Client: The target is a two-component system response regulator from a Verrucomicrobiota bacterium, possibly just one domain of it.

Target sequence: MAPKILVADDQLHMLRFMQHELEREGYQLLQARNGHEVVEMGLRERPDLMTLDILMPGMDGLAALRRLKREQNTRSIPVIVLTSSPHEVMRQEAEFSGANLILTKPFSPTLLRKEVRRLVSKGRPDGTQPVHCS

Starting minibinder: MSKEELREDIESMIEFAEEILKTAKSEKYKKALIKIIDILENQPLSKSELKAAEIYMFNLIGEMDEDYEKEEEKRQ

How does the binder sit?

Consultant: All structures and binding effects here are computed, not measured. The binder uses helices 1 and 3. Its M13, F16 and F58 gather around target F17, while K51, E54 and I55 rest on the target's loop residue P106. Binder D9 hydrogen-bonds to target S108 and T110, and binder E5, E15 and D65 form salt bridges with target K114, R24 and R16, respectively.

Client: What do K51->M, F58->Y and D65->Y do together?

Consultant: In helix 3, K51 touches target P106, F58 lies against target H13, M14 and F17, and D65 meets target L12 and R16. The modelled interaction gets weaker, and the pose changes. M51 has no steady partner, Y58 shifts toward target R16 and H20, and Y65 lands on target F107 to P109. Losing the salt bridge may contribute. The starting design remains our template.

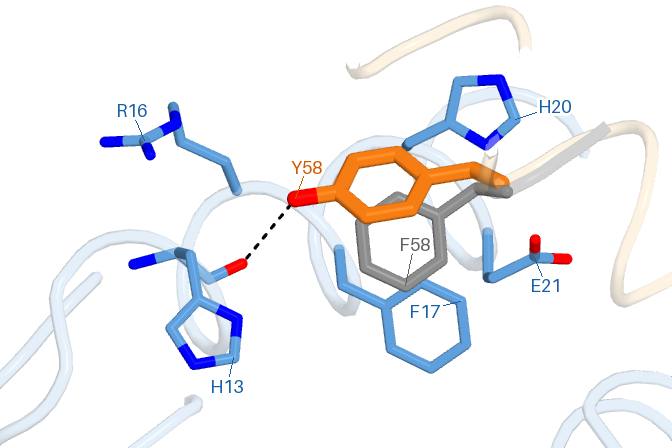
F58->Y near target H13, R16, F17 and H20, with the old binder laid onto the new pose, the old side chain gray, the new orange and target residues blue. Here and below, any dashes link polar atoms that lie close in one sampled model; the text follows the consensus of the predictions, so the two can differ.

Client: And I14->T, I61->L and E72->R?

Consultant: Only I61, in helix 3, has a steady contact, with target H13. This mutant strengthens the modelled interaction and becomes the template. L61 keeps that contact, while T14 and R72 make none. Binder E5 gains target T110, I20 reaches target R16, and D65 bonds to target L12's backbone. The fit may settle better, but no single mutation can take credit.

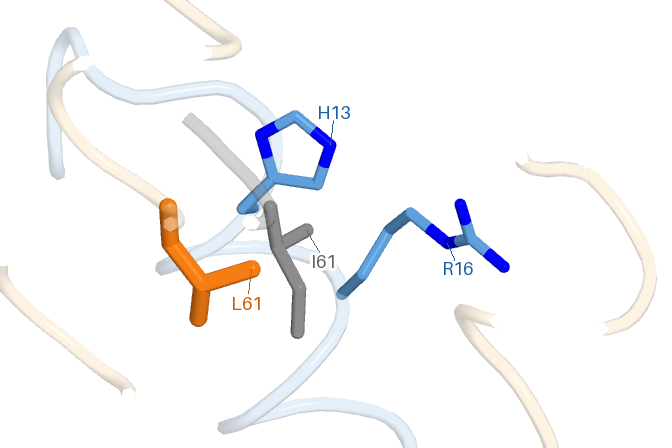
I61->L beside target H13 and R16.

Client: What about D9->F with E19->L?

Consultant: Both are in helix 1, where D9 bonds to target S108 and T110, and E19 grazes target R16 and H20. The modelled interaction gets much weaker, with no reliable placement of the binder. Phenylalanine cannot replace aspartate's hydrogen bonds, a likely cause.

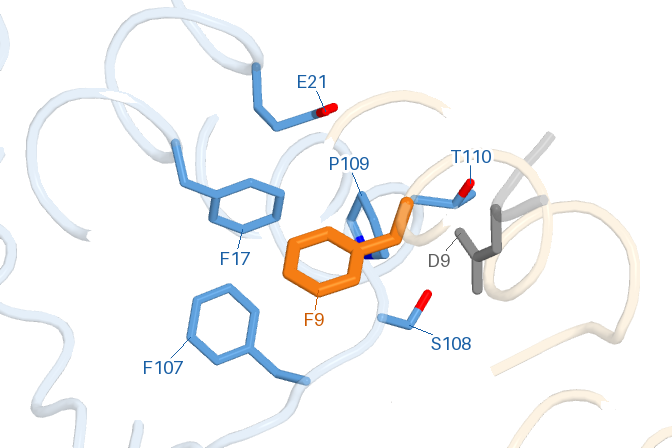
D9->F near target S108, P109 and T110, overlaid on the template's pose.

Client: How about E15->D, F16->M and D65->N?

Consultant: E15 pairs with target R24, F16 covers target R16, F17 and H20, and D65 now bonds to target L12 and H13. Here the modelled interaction weakens sharply, leaving the pose uncertain. A shorter reach, a lost ring and a lost charge could each contribute.

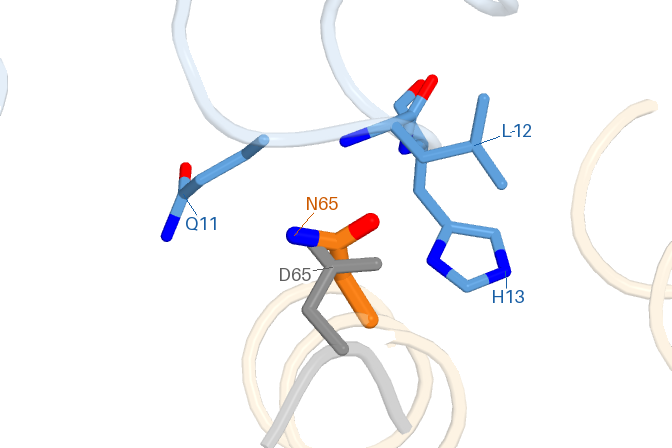
D65->N near target Q11, L12 and H13, overlaid on the template's pose.

Client: What does E54->Q do alone?

Consultant: E54, in helix 3, rests on target P106. The modelled interaction gets stronger, so Q54 joins the template. It keeps the proline contact and adds a hydrogen bond to target F107's backbone. An amide can donate a hydrogen bond where a carboxylate cannot, which probably explains the gain.

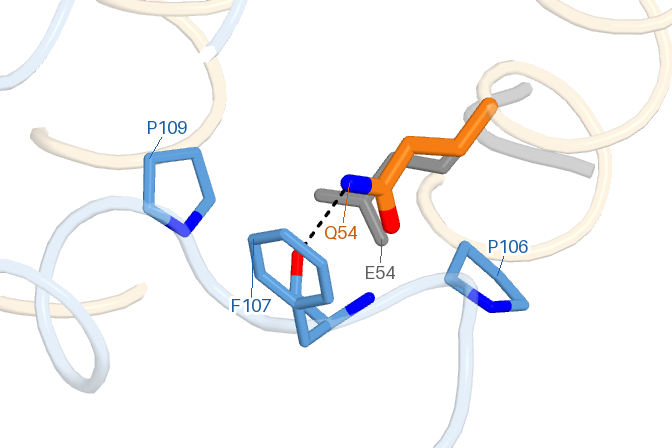
E54->Q beside target P106, F107 and P109.

Client: And I20->E with N59->D?

Consultant: I20, in helix 1, leans on target R16, while N59 has no steady partner. The pair gives a stronger modelled interaction, and both are kept. E20 adds a salt bridge to that arginine, as does binder D65, and binder F58's backbone bonds to target H13. Hydrogen bonds from binder T23 to target R16 and from D65 to the H13 side chain disappear. Charge pairing plausibly helps, though D59, still without contacts, may contribute too.

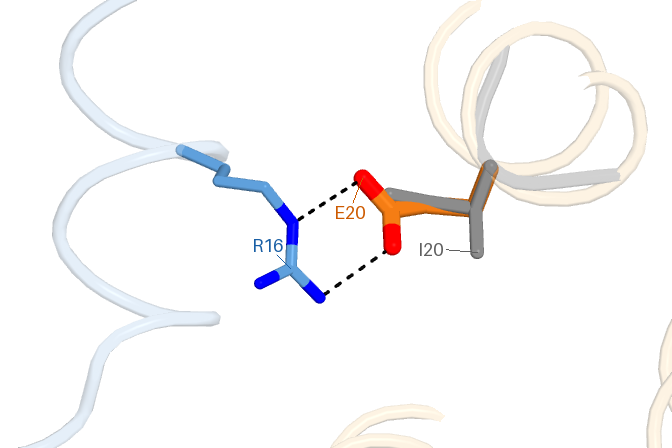
I20->E beside target R16.

Client: What happens with M13->L and S26->F?

Consultant: M13, in helix 1, sits against target F17 and P109, and loop residue S26 makes no lasting contact. The modelled interaction is about the same, so the template stays. L13 keeps both partners and F26 finds none, suggesting that either greasy side chain serves at 13.

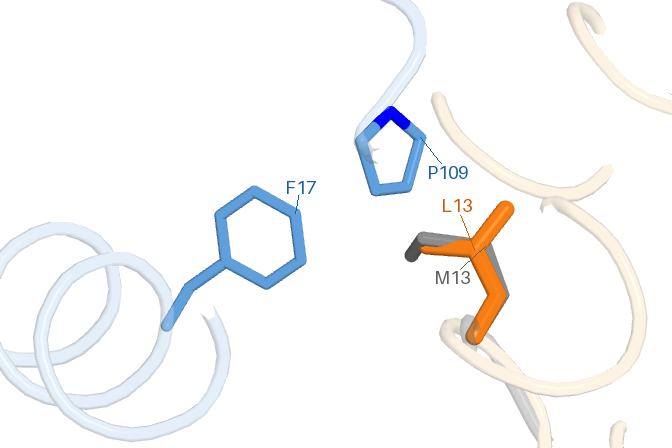
M13->L beside target F17 and P109.

Client: And E69->D?

Consultant: E69, in helix 3, only brushes target L12. Shortening it leaves the modelled interaction essentially unchanged, and E69 stays. D69 loses that faint contact, which presumably contributes little.

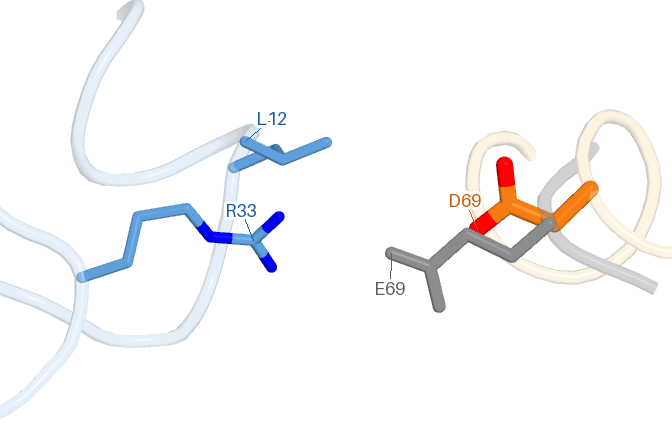
E69->D near target L12 and R33.

Client: What of D9->Q, Q54->V and D65->Q?

Consultant: D9 bonds to target S108 and T110, Q54 to target F107's backbone, and D65 to target H13 and R16. The modelled interaction becomes far weaker, and no dependable pose emerges. Valine's side chain cannot hydrogen-bond, and both glutamines are longer and uncharged, so several polar anchors probably suffer at once.

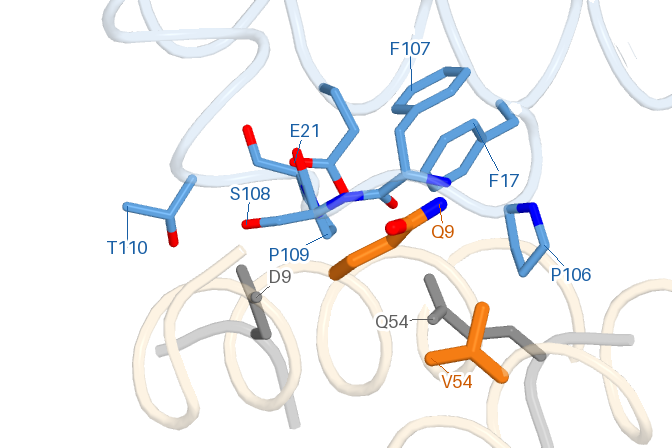
D9->Q and Q54->V near target P106 to T110, overlaid on the template's pose.

Client: How do M13->Y, F16->L and K51->G fare?

Consultant: M13 touches target F17 and P109, F16 spans target R16, F17 and H20, and K51 lies on target P106. A much weaker modelled interaction results. Y13 keeps its partners and adds a bond to target F107's backbone, but L16 reaches only target F17, and G51 hardly meets the proline. Binder E20 also stops packing against target R16. Reduced packing is a likely reason.

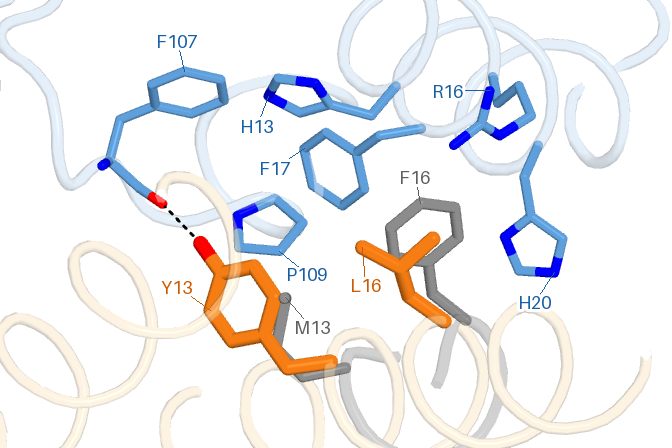
M13->Y and F16->L near target R16, F17, H20, F107 and P109.

Client: And E5->Q, F16->Y and E69->A?

Consultant: E5 skims target T110, E69 skims target L12, and F16 has its usual partners. The modelled interaction gets far weaker. Yet Y16 keeps those partners, Q5 gains a bond to target S108, and A69 gives up little. Binder E20 loses its packing on target R16, but the contacts don't explain so large a drop.

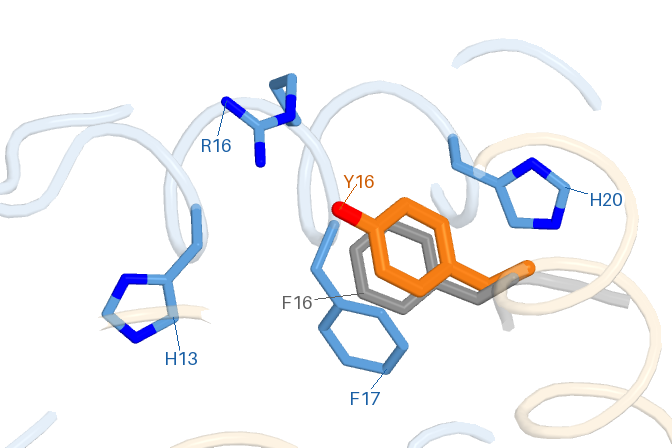
F16->Y beside target H13, R16, F17 and H20.

Client: What about E8->D?

Consultant: E8, in helix 1, lightly touches target T110 and R113. The modelled interaction holds about level, and the template stays. D8 grazes only the threonine, so this position seems peripheral.

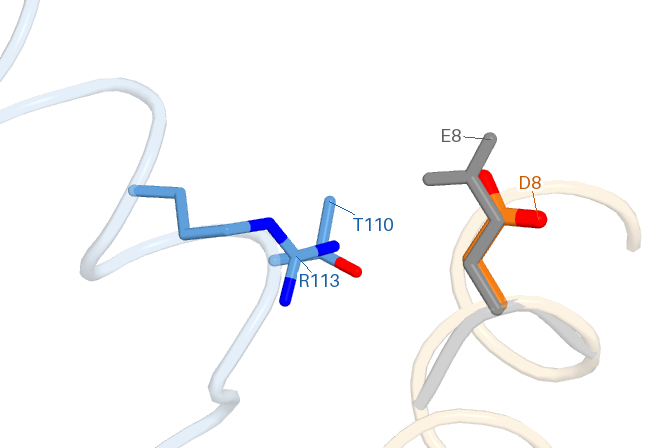
E8->D near target T110 and R113.

Client: And E19->L by itself?

Consultant: E19 just reaches target H20. There is no appreciable change in the modelled interaction, and E19 stays. L19 makes the same faint contact. This points to D9->F as the damaging mutation when the two come together, albeit on an earlier template.

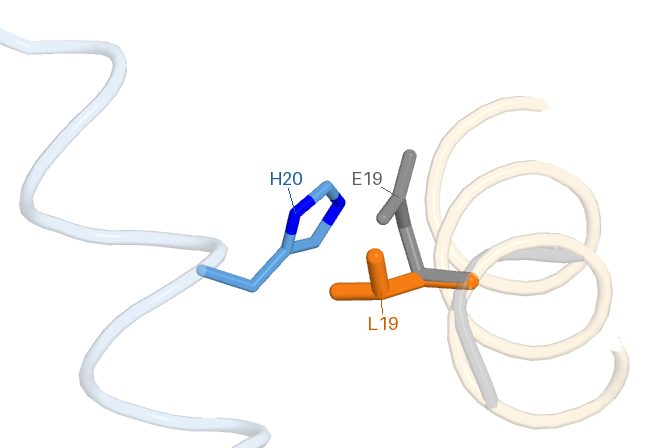
E19->L beside target H20.

Client: What do E15->V and E20->A do?

Consultant: These glutamates form salt bridges with target R24 and R16, respectively. Replacing them weakens the modelled interaction. V15 settles against target H20, A20 loses contact, and binder F58's backbone bond to target H13 goes. The new packing apparently cannot repay the lost charge pairs.

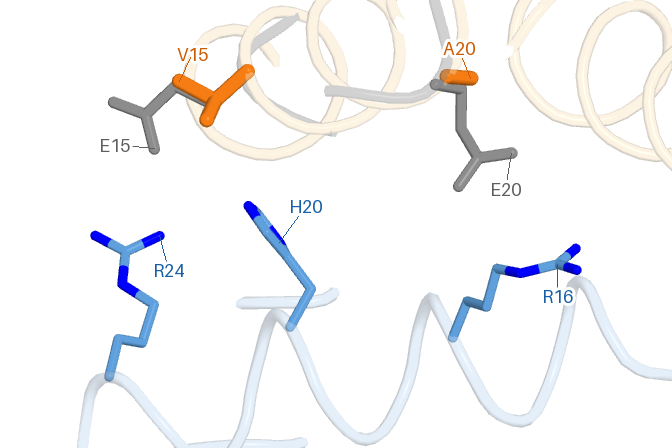
E15->V and E20->A near target R16, H20 and R24.

Client: How about E19->Q, A53->L and L61->I?

Consultant: E19 grazes target H20, A53 has no steady partner, and L61 touches target H13. The modelled interaction barely moves, so the template stands. Q19 remains marginal, L53 finds no partner, and I61 keeps the histidine contact. Leucine and isoleucine both seem acceptable at 61, which cautions against crediting I61->L for the earlier gain.

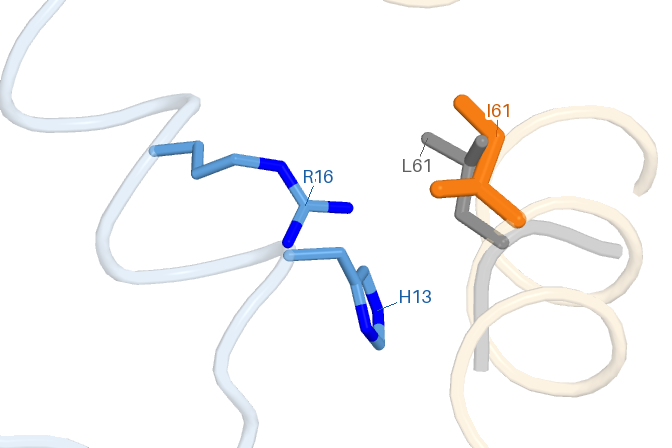
L61->I beside target H13 and R16.

Client: And S12->D, Q54->L and L61->R?

Consultant: S12, in helix 1, bonds to target R24 and R113 and touches target P109. Q54 bonds to target F107's backbone, and L61 rests on target H13. The modelled interaction gets much weaker. D12 forms salt bridges with both arginines but sits near the like-charged target E21. L54 loses the backbone bond, R61 moves to target Q11, and binder D65 loses target H13 and R16. Repulsion and lost anchors may together outweigh the new bridges.

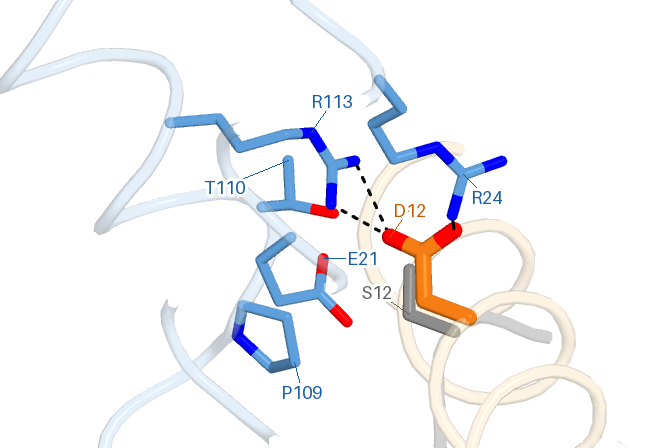
S12->D near target E21, R24, P109, T110 and R113.

Client: Which design is best overall?

Consultant: The template carrying I14->T, I20->E, E54->Q, N59->D, I61->L and E72->R. Its modelled interaction is far stronger than the starting design's, and its interface is confidently predicted.

Final sequence: MSKEELREDIESMTEFAEEELKTAKSEKYKKALIKIIDILENQPLSKSELKAAQIYMFDLLGEMDEDYEKEREKRQ

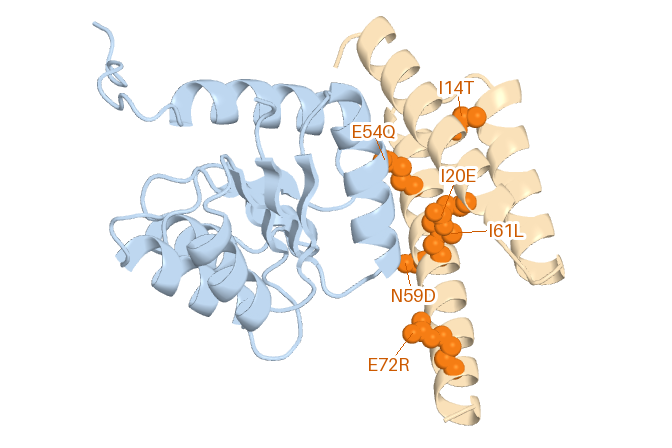
The final complex, with the target pale blue, the binder pale orange and side chains that differ from the start as orange spheres.

Client: So what does this target want from a binder?

Consultant: The predictions favor a hydrophobic center around target F17, with phenylalanines at binder 16 and 58 and methionine or leucine at 13. Leucine or isoleucine at binder 61 covers target H13, while binder K51 and I55 cover target P106.

Around that center, they favor aspartate at binder 9 for target S108 and T110, a small neutral serine at 12, and acids at 15, 20 and 65 for target R24 and R16. Glutamine at binder 54, bonding to target F107's backbone, is the one gain traced to a single mutation. Binder 8, 19 and 69 tolerate the single changes tried.

The predictions argue against replacing binder D9, F16 or D65, stripping the acids that face the arginines, or placing an acid near target E21, though those warnings all come from mutants with several mutations.